Engineer: What surface does this antibody Fv cover on the pilus assembly protein PilZ from Gemmobacter?

The target sequence is MLAAVPAVADPRITCRGPEGGHLGAGPACSSLTGLLAGRNVVVTLQLTRDEPQALAGRLIWQTTGGMVSGPIVEVTSADRPLDRRAGERLARGLVQVSDLP

The starting binder is VH: QVQLQQPGAELVKPGASVKLSCKASGYTFTDYPMNWVKQRPGQGLEWIGNVYILIDMANYNEKFKNKATLTVDTSSSTAYMQLSSLTSDDSAFYYCVRQNGNKYDYWGQGTLVTVSA VL: EIVMTQAAPSVPVTPGESVSISCRSSKSLYEEGVPISLNWFLQRPGQSPQLLIYRLSNRASGVPDRFSGSGSETAFTLRTSRVEAEDVGVYYCMQHYELPLTFGSGTKLELK

This is the structural model for those sequences.
Amino acid sequence: MLAAVPAVADPRITCRGPEGGHLGAGPACSSLTGLLAGRNVVVTLQLTRDEPQALAGRLIWQTTGGMVSGPIVEVTSADRPLDRRAGERLARGLVQVSDLP
Amino acid sequence: QVQLQQPGAELVKPGASVKLSCKASGYTFTDYPMNWVKQRPGQGLEWIGNVYILIDMANYNEKFKNKATLTVDTSSSTAYMQLSSLTSDDSAFYYCVRQNGNKYDYWGQGTLVTVSA
Amino acid sequence: EIVMTQAAPSVPVTPGESVSISCRSSKSLYEEGVPISLNWFLQRPGQSPQLLIYRLSNRASGVPDRFSGSGSETAFTLRTSRVEAEDVGVYYCMQHYELPLTFGSGTKLELK
Repeated sequence: MLAAVPAVADPRITCRGPEGGHLGAGPACSSLTGLLAGRNVVVTLQLTRDEPQALAGRLIWQTTGGMVSGPIVEVTSADRPLDRRAGERLARGLVQVSDLP
Repeated sequence: QVQLQQPGAELVKPGASVKLSCKASGYTFTDYPMNWVKQRPGQGLEWIGNVYILIDMANYNEKFKNKATLTVDTSSSTAYMQLSSLTSDDSAFYYCVRQNGNKYDYWGQGTLVTVSA
Repeated sequence: EIVMTQAAPSVPVTPGESVSISCRSSKSLYEEGVPISLNWFLQRPGQSPQLLIYRLSNRASGVPDRFSGSGSETAFTLRTSRVEAEDVGVYYCMQHYELPLTFGSGTKLELK
């Protein structure tokens, strides 16, 4: 018998991106997990670009009315390849623009 | 009550620059990205770019990357757009638009920029 | 960049009619498991645009239920049943599937 825990639950986060991408989904996914700690959400982070100078993605999350998709956020660099901090910036931007419960 | 206040008009000379303001009130300024949209009189809408205020990051439509510079002043809850090297093609209404997720739900009244010799 | 096309630049209407306004995208906005990010705005004469529909079919706060949105992949429709005088203006679709955000050219709904 499972007891319901309605007040606090771990988020369920899935992260995906293009095969062979520059950074991979790891850095953004790790940051997103930290940002959503303690929140009762089911969220997918979908990278749409993962290139040396552009990292972009969206969040997709469940609601009682079905799946919802947030806006694209894009992190770019003009003069050098993006590093792992681009994943952090992407994750923070995605949380800012996505009306998560 | 959410409001985005913009000056009604700016008259400027070709080759000059202008800095348009958008003062936000009625909500937490840093919680929502600010977008800017151009509309030539009697014509359609063009997205210029946005600022993700909390992370101090801007995205620009490629068409405007050498024309517009987007900044914010969080202490005054004001977003700014500077337009440079003005020509008659820059004569238009310019709107600031609050972004709430997918909902571009509050629009300023727009600033009419007129570039005239 | 995704081009949004509204083939009809204007639609004359009589109050009480039902009308549909079409919008097409140059690229599919569909992805399995992902809601379509397509919005509709109304700009009444002398006013800034007002959000009507977001994410294909969701009415914004305060928008009458006579407005509905639908569509798939590249073809989208805004419908309003029993048009009222306050529905006059220019209707724009907008995609947020990718940056840059792009708007359709607009469809003016005007009284006969």

Analyst: It covers several strands and a neighboring helical stretch, where hydrophobic side chains lie among arginines. Every structure and binding effect here is computed, not measured. Numbering is sequential along each chain. Binder residues carry VH or VL, and all others are the target's.

Engineer: What does VH P33Y/N102R do, in CDR-H1 and CDR-H3?

Analyst: It underperforms in silico. VH Pro33 rests against Gln96 and Val97, and VH Asn102 against Pro71, but the candidate cannot be placed reliably. Larger side chains may crowd these spots, though either change could be responsible.

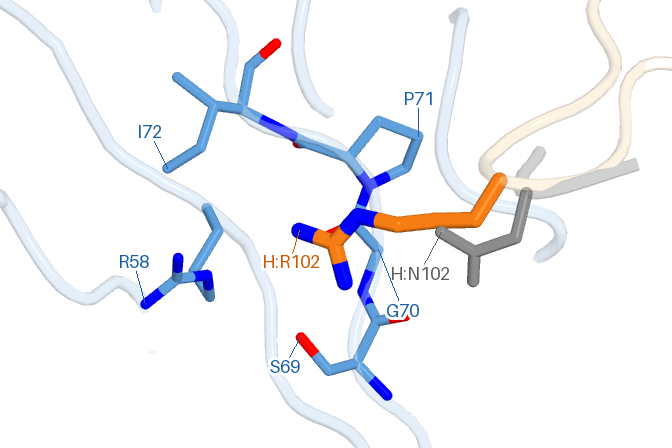
VH N102R is overlaid on the earlier pose near Pro71, with the old side chain gray, the new one orange and target residues blue. In every panel, a dashed line is a polar contact in that particular model; the description keeps to bonds found in a majority of the models.

Engineer: And VH Y52D, in CDR-H2?

Analyst: Predicted binding is reduced. VH Tyr52 hydrogen-bonds to the Ile72 backbone and covers Val73 and Val97. With aspartate the pose is uncertain, plausibly because a short, charged group suits that greasy patch poorly.

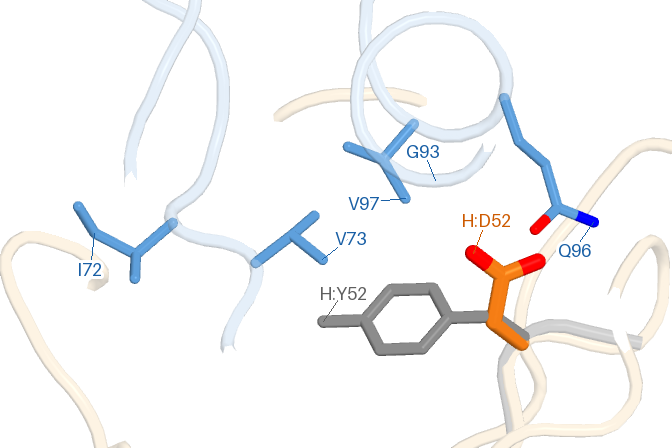
VH Y52D is overlaid on the earlier pose near Ile72, Val73 and Val97.

Engineer: How about VH T30P/I55R, in CDR-H1 and CDR-H2?

Analyst: The pair is predicted to be damaging. VH Thr30 makes a backbone hydrogen bond to Gln96, and VH Ile55 leans on Arg92. No dependable pose emerges for the candidate. Proline might distort the loop, or the new arginine might repel Arg92.

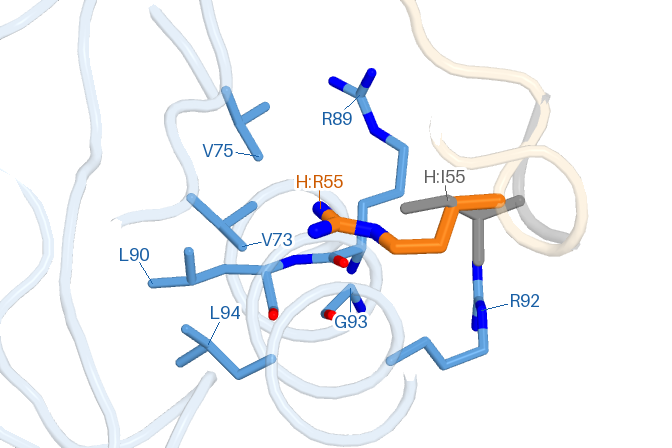
VH I55R is overlaid on the earlier pose near Arg89 and Arg92.

Engineer: What about VH I53D, in CDR-H2?

Analyst: Predicted affinity decreases. VH Ile53 only grazes Gln96, so that contact hardly explains why the pose becomes uncertain. Isoleucine may support the loop's shape.

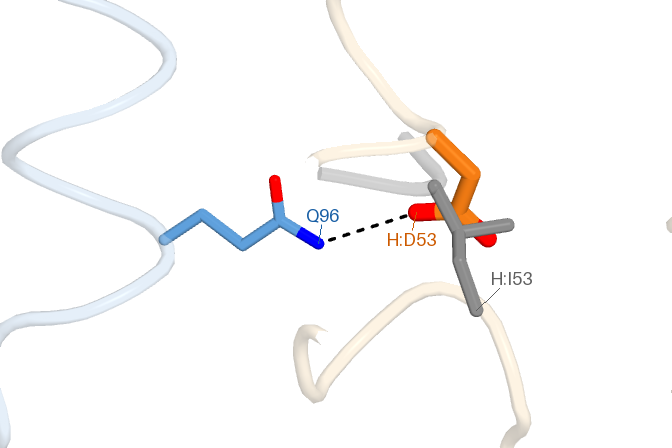
VH I53D is shown with Gln96.

Engineer: How does VH K103R/VL I36V fare, in CDR-H3 and CDR-L1?

Analyst: It outperforms the start in silico by a wide margin and becomes the current lead. Neither original residue holds a lasting contact, whereas VH Arg103 forms a salt bridge with Asp99 and VL Val36 meets Arg58. The backbones of VH Ile55 and VH Asp56 also gain hydrogen bonds to Arg89, while VL Glu31 loses its bond to Gln46 and VL Pro35 leaves Met67 and Val68. The interface seems to resettle, and neither change can take sole credit.

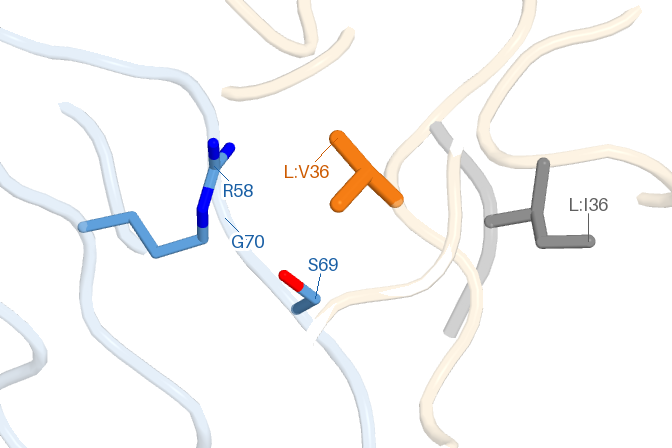
VL I36V is shown with Arg58, Ser69 and Gly70.

Engineer: What follows from VH G101A, in CDR-H3?

Analyst: Predicted binding is improved, so the change joins the current lead. Both residues merely brush Pro71, Val97 and Asp99, leaving the gain unexplained by contacts. Alanine may stiffen the loop.

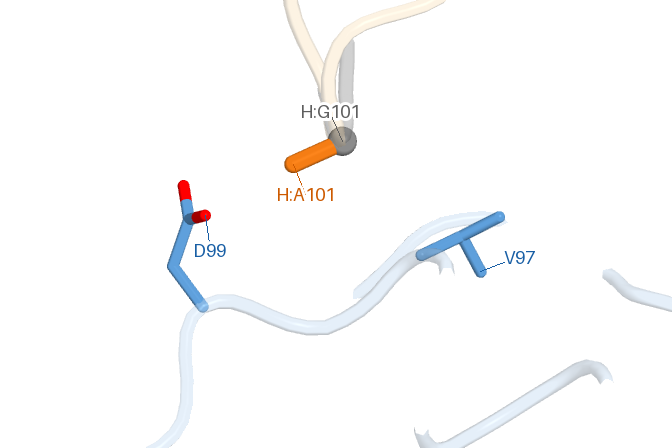
VH G101A is shown with Val97 and Asp99.

Engineer: And VH Y52R/R103I?

Analyst: This candidate underperforms badly in silico. It removes the tyrosine contacts with Ile72 and Val73 along with the Asp99 salt bridge, and has no trustworthy pose. Charge at VH position 52 may again be unwelcome, but the two effects cannot be separated.

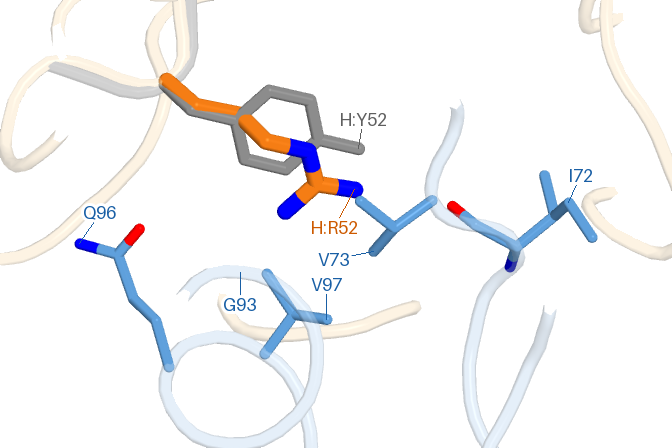
VH Y52R is overlaid on the earlier pose near Ile72, Val73 and Val97.

Engineer: What does VH M57V do, in CDR-H2?

Analyst: It is predicted to be tolerated, without displacing the current lead. Valine touches Val75 just as methionine does, so a smaller hydrophobic group seems sufficient.

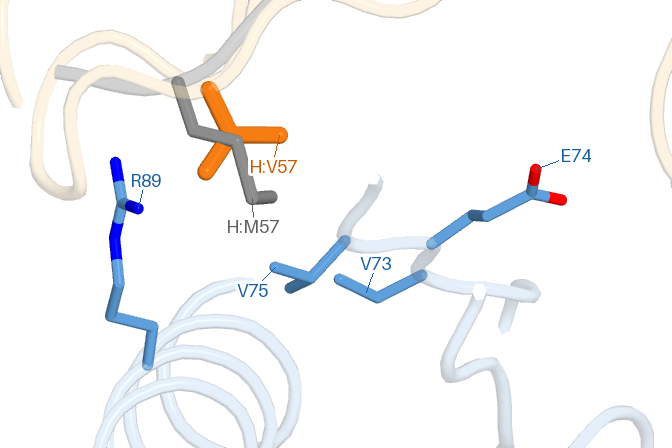
VH M57V is shown with Glu74, Val75 and Arg89.

Engineer: How about VH N100L, in CDR-H3?

Analyst: Predicted affinity decreases. Neither residue engages the target consistently, so contacts offer no explanation.

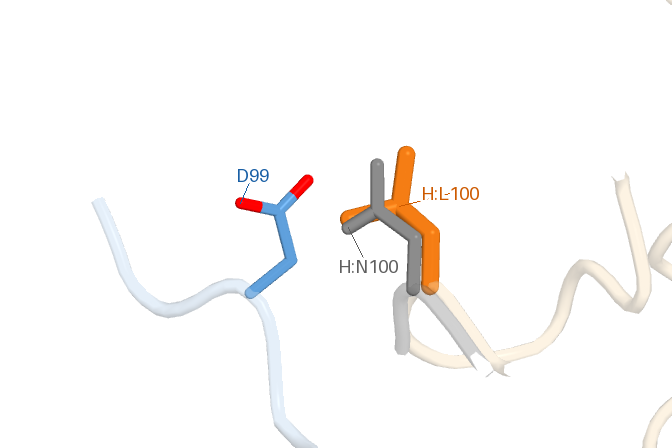
VH N100L is shown with Asp99.

Engineer: And its neighbor, VH Q99L?

Analyst: Predicted binding is sharply reduced. VH Gln99 only skims Pro71 and Val97, yet leucine leaves the pose unresolved. The polar amide may help organize CDR-H3.

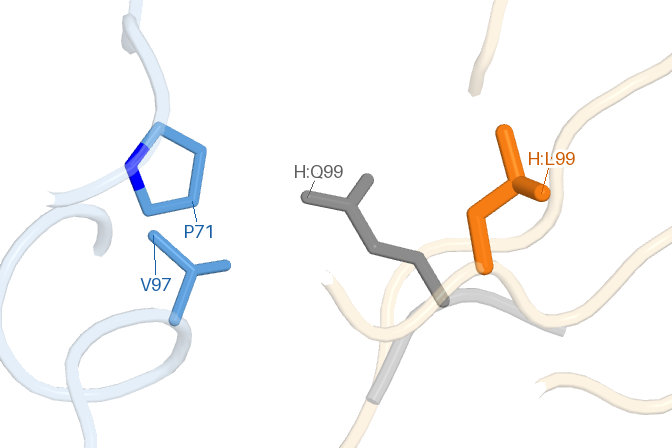
VH Q99L is overlaid on the earlier pose near Pro71 and Val97.

Engineer: What about VH A58G/VL Y97R, in CDR-H2 and CDR-L3?

Analyst: The combination underperforms in silico. VL Arg97 keeps the backbone hydrogen bond to Arg58, but replaces the tyrosine's packing with a nearby like charge. VH Gly58 loses a faint touch on Thr76, and VH Ile55 slips off Arg89. Repulsion is a plausible cause, though glycine's flexibility could contribute.

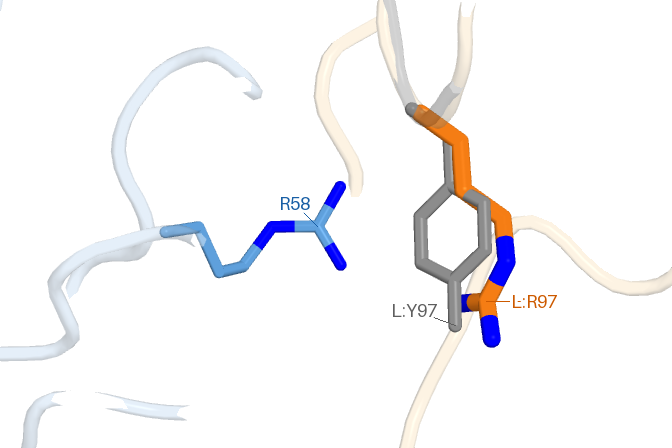
VL Y97R is shown with Arg58.

Engineer: How does VH Y52M fare?

Analyst: It is predicted to be advantageous and enters the current lead. Methionine gives up the hydrogen bond to Ile72, keeps Val73 and reaches Gly93 on the helix. Given the aspartate and arginine candidates, an uncharged, hydrophobic fit seems to matter more here than that bond.

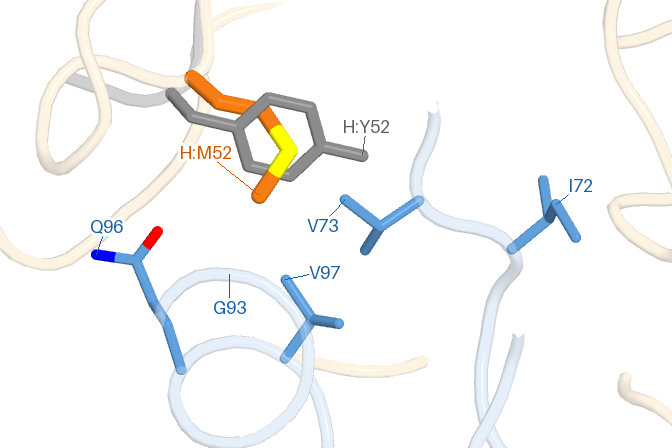
VH Y52M is shown with Ile72, Val73 and Gly93.

Engineer: And VH N102S?

Analyst: Predicted binding is unchanged, and asparagine stays. Serine trades the packing against Pro71 for glancing contacts with Ser69, Pro71 and Val97, suggesting that this packing contributes little.

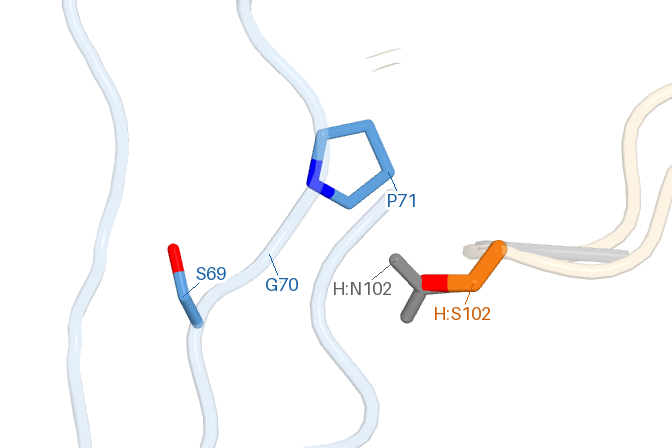
VH N102S is shown with Ser69, Gly70 and Pro71.

Engineer: What happens with VH M52Y/M57Q?

Analyst: Predicted affinity holds level, so the current lead stands. Tyrosine regains the Ile72 bond and loses Gly93. VH Gln57 lies against Glu74 and Val75 and hydrogen-bonds to Thr76 and Arg89, while VH Leu54 loses a backbone bond to Arg92. Glutamine may offset the return to tyrosine, but it is not assessed alone.

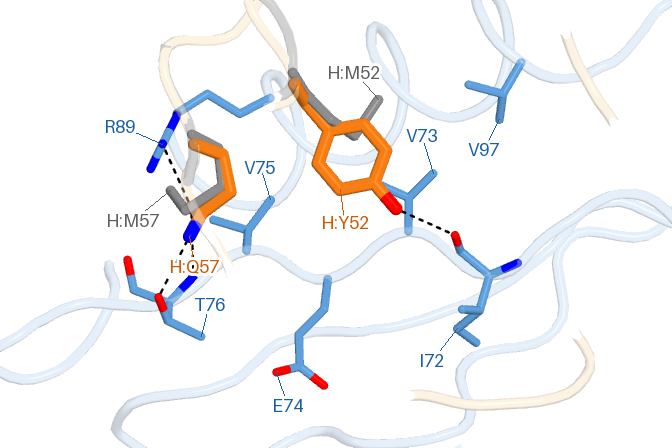
VH M52Y/M57Q is shown with Ile72, Val73, Val75, Thr76 and Arg89.

Engineer: How about VL Y97W?

Analyst: It is predicted to be tolerated, but is not carried forward. Tryptophan preserves both the backbone bond and the packing with Arg58. VL Pro35 gains Met67 and Val68, while VL Glu31 and VL Glu32 lose salt bridges to Arg58 and Arg16, respectively. These shifts may cancel.

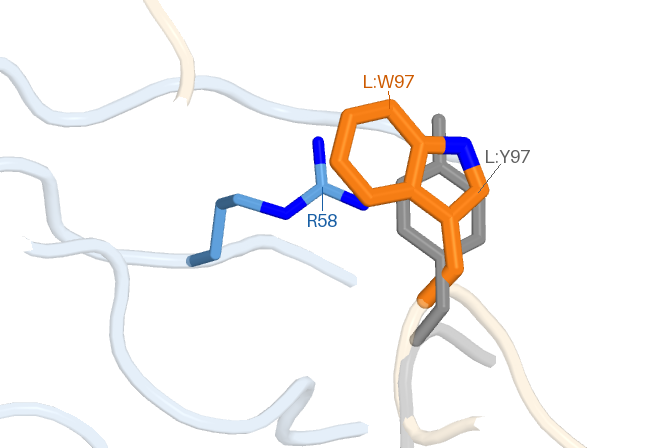
VL Y97W is shown with Arg58.

Engineer: And VH R103K/VL Y97W?

Analyst: Predicted binding is again unchanged, and the current lead remains. Tryptophan holds Arg58 as before, while lysine loses the Asp99 salt bridge. Since tryptophan alone is also neutral, that bridge appears dispensable in this background.

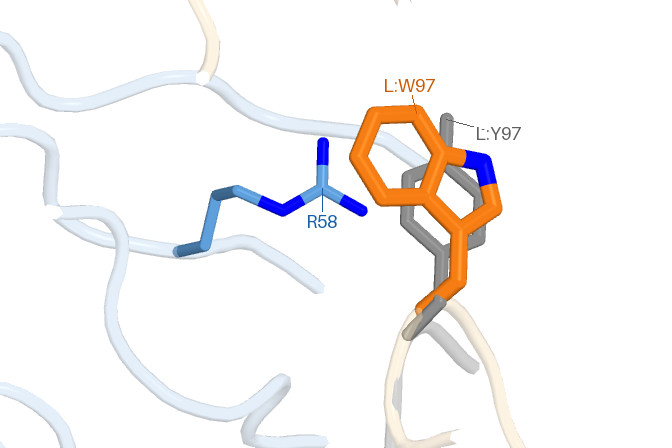
VL Y97W, from the candidate with VH R103K, is shown with Arg58.

Engineer: Which design comes out best overall?

Analyst: The one carrying VH Y52M/G101A/K103R and VL I36V. It far outperforms the start in silico, and its interface is modelled with confidence.

Its sequence is VH: QVQLQQPGAELVKPGASVKLSCKASGYTFTDYPMNWVKQRPGQGLEWIGNVMILIDMANYNEKFKNKATLTVDTSSSTAYMQLSSLTSDDSAFYYCVRQNANRYDYWGQGTLVTVSA VL: EIVMTQAAPSVPVTPGESVSISCRSSKSLYEEGVPVSLNWFLQRPGQSPQLLIYRLSNRASGVPDRFSGSGSETAFTLRTSRVEAEDVGVYYCMQHYELPLTFGSGTKLELK

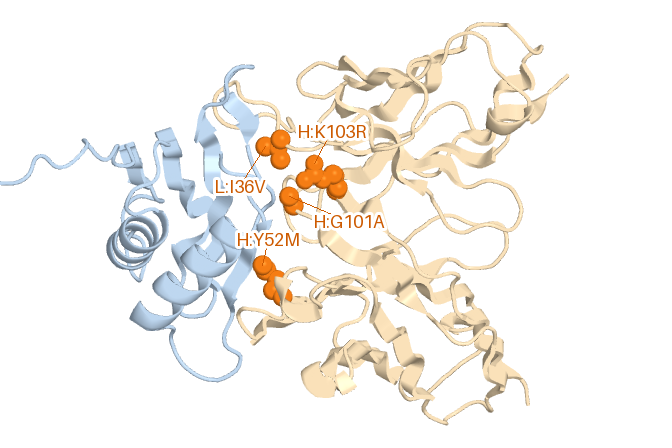
The final complex shows the target in pale blue, the binder in pale orange and the changed side chains as orange spheres.

Engineer: So what does this target want from a binder?

Analyst: The predictions favor uncharged, hydrophobic cover for Val73 and Gly93, best supplied here by VH Met52. Around it, VH Ile55 lies along the helix, and CDR-H1 and CDR-H2 backbones hydrogen-bond to Gln96, Arg92 and Arg89. Val75 accepts methionine or valine at VH position 57. Arg58 suits an aromatic at VL position 97, with VL Val36 and acidic VL Glu31 nearby. In CDR-H3, the predictions favor alanine at VH position 101 and accept asparagine or serine at 102 and arginine or lysine at 103.

They disfavor aspartate at VH positions 52 and 53, and leucine in place of VH Gln99 or VH Asn100, even though some of these positions hardly meet the target. More tentatively, because the evidence comes from paired changes, they argue against extra bulk at VH positions 33 and 102, and against arginine at VH position 52 or facing the target's own arginines.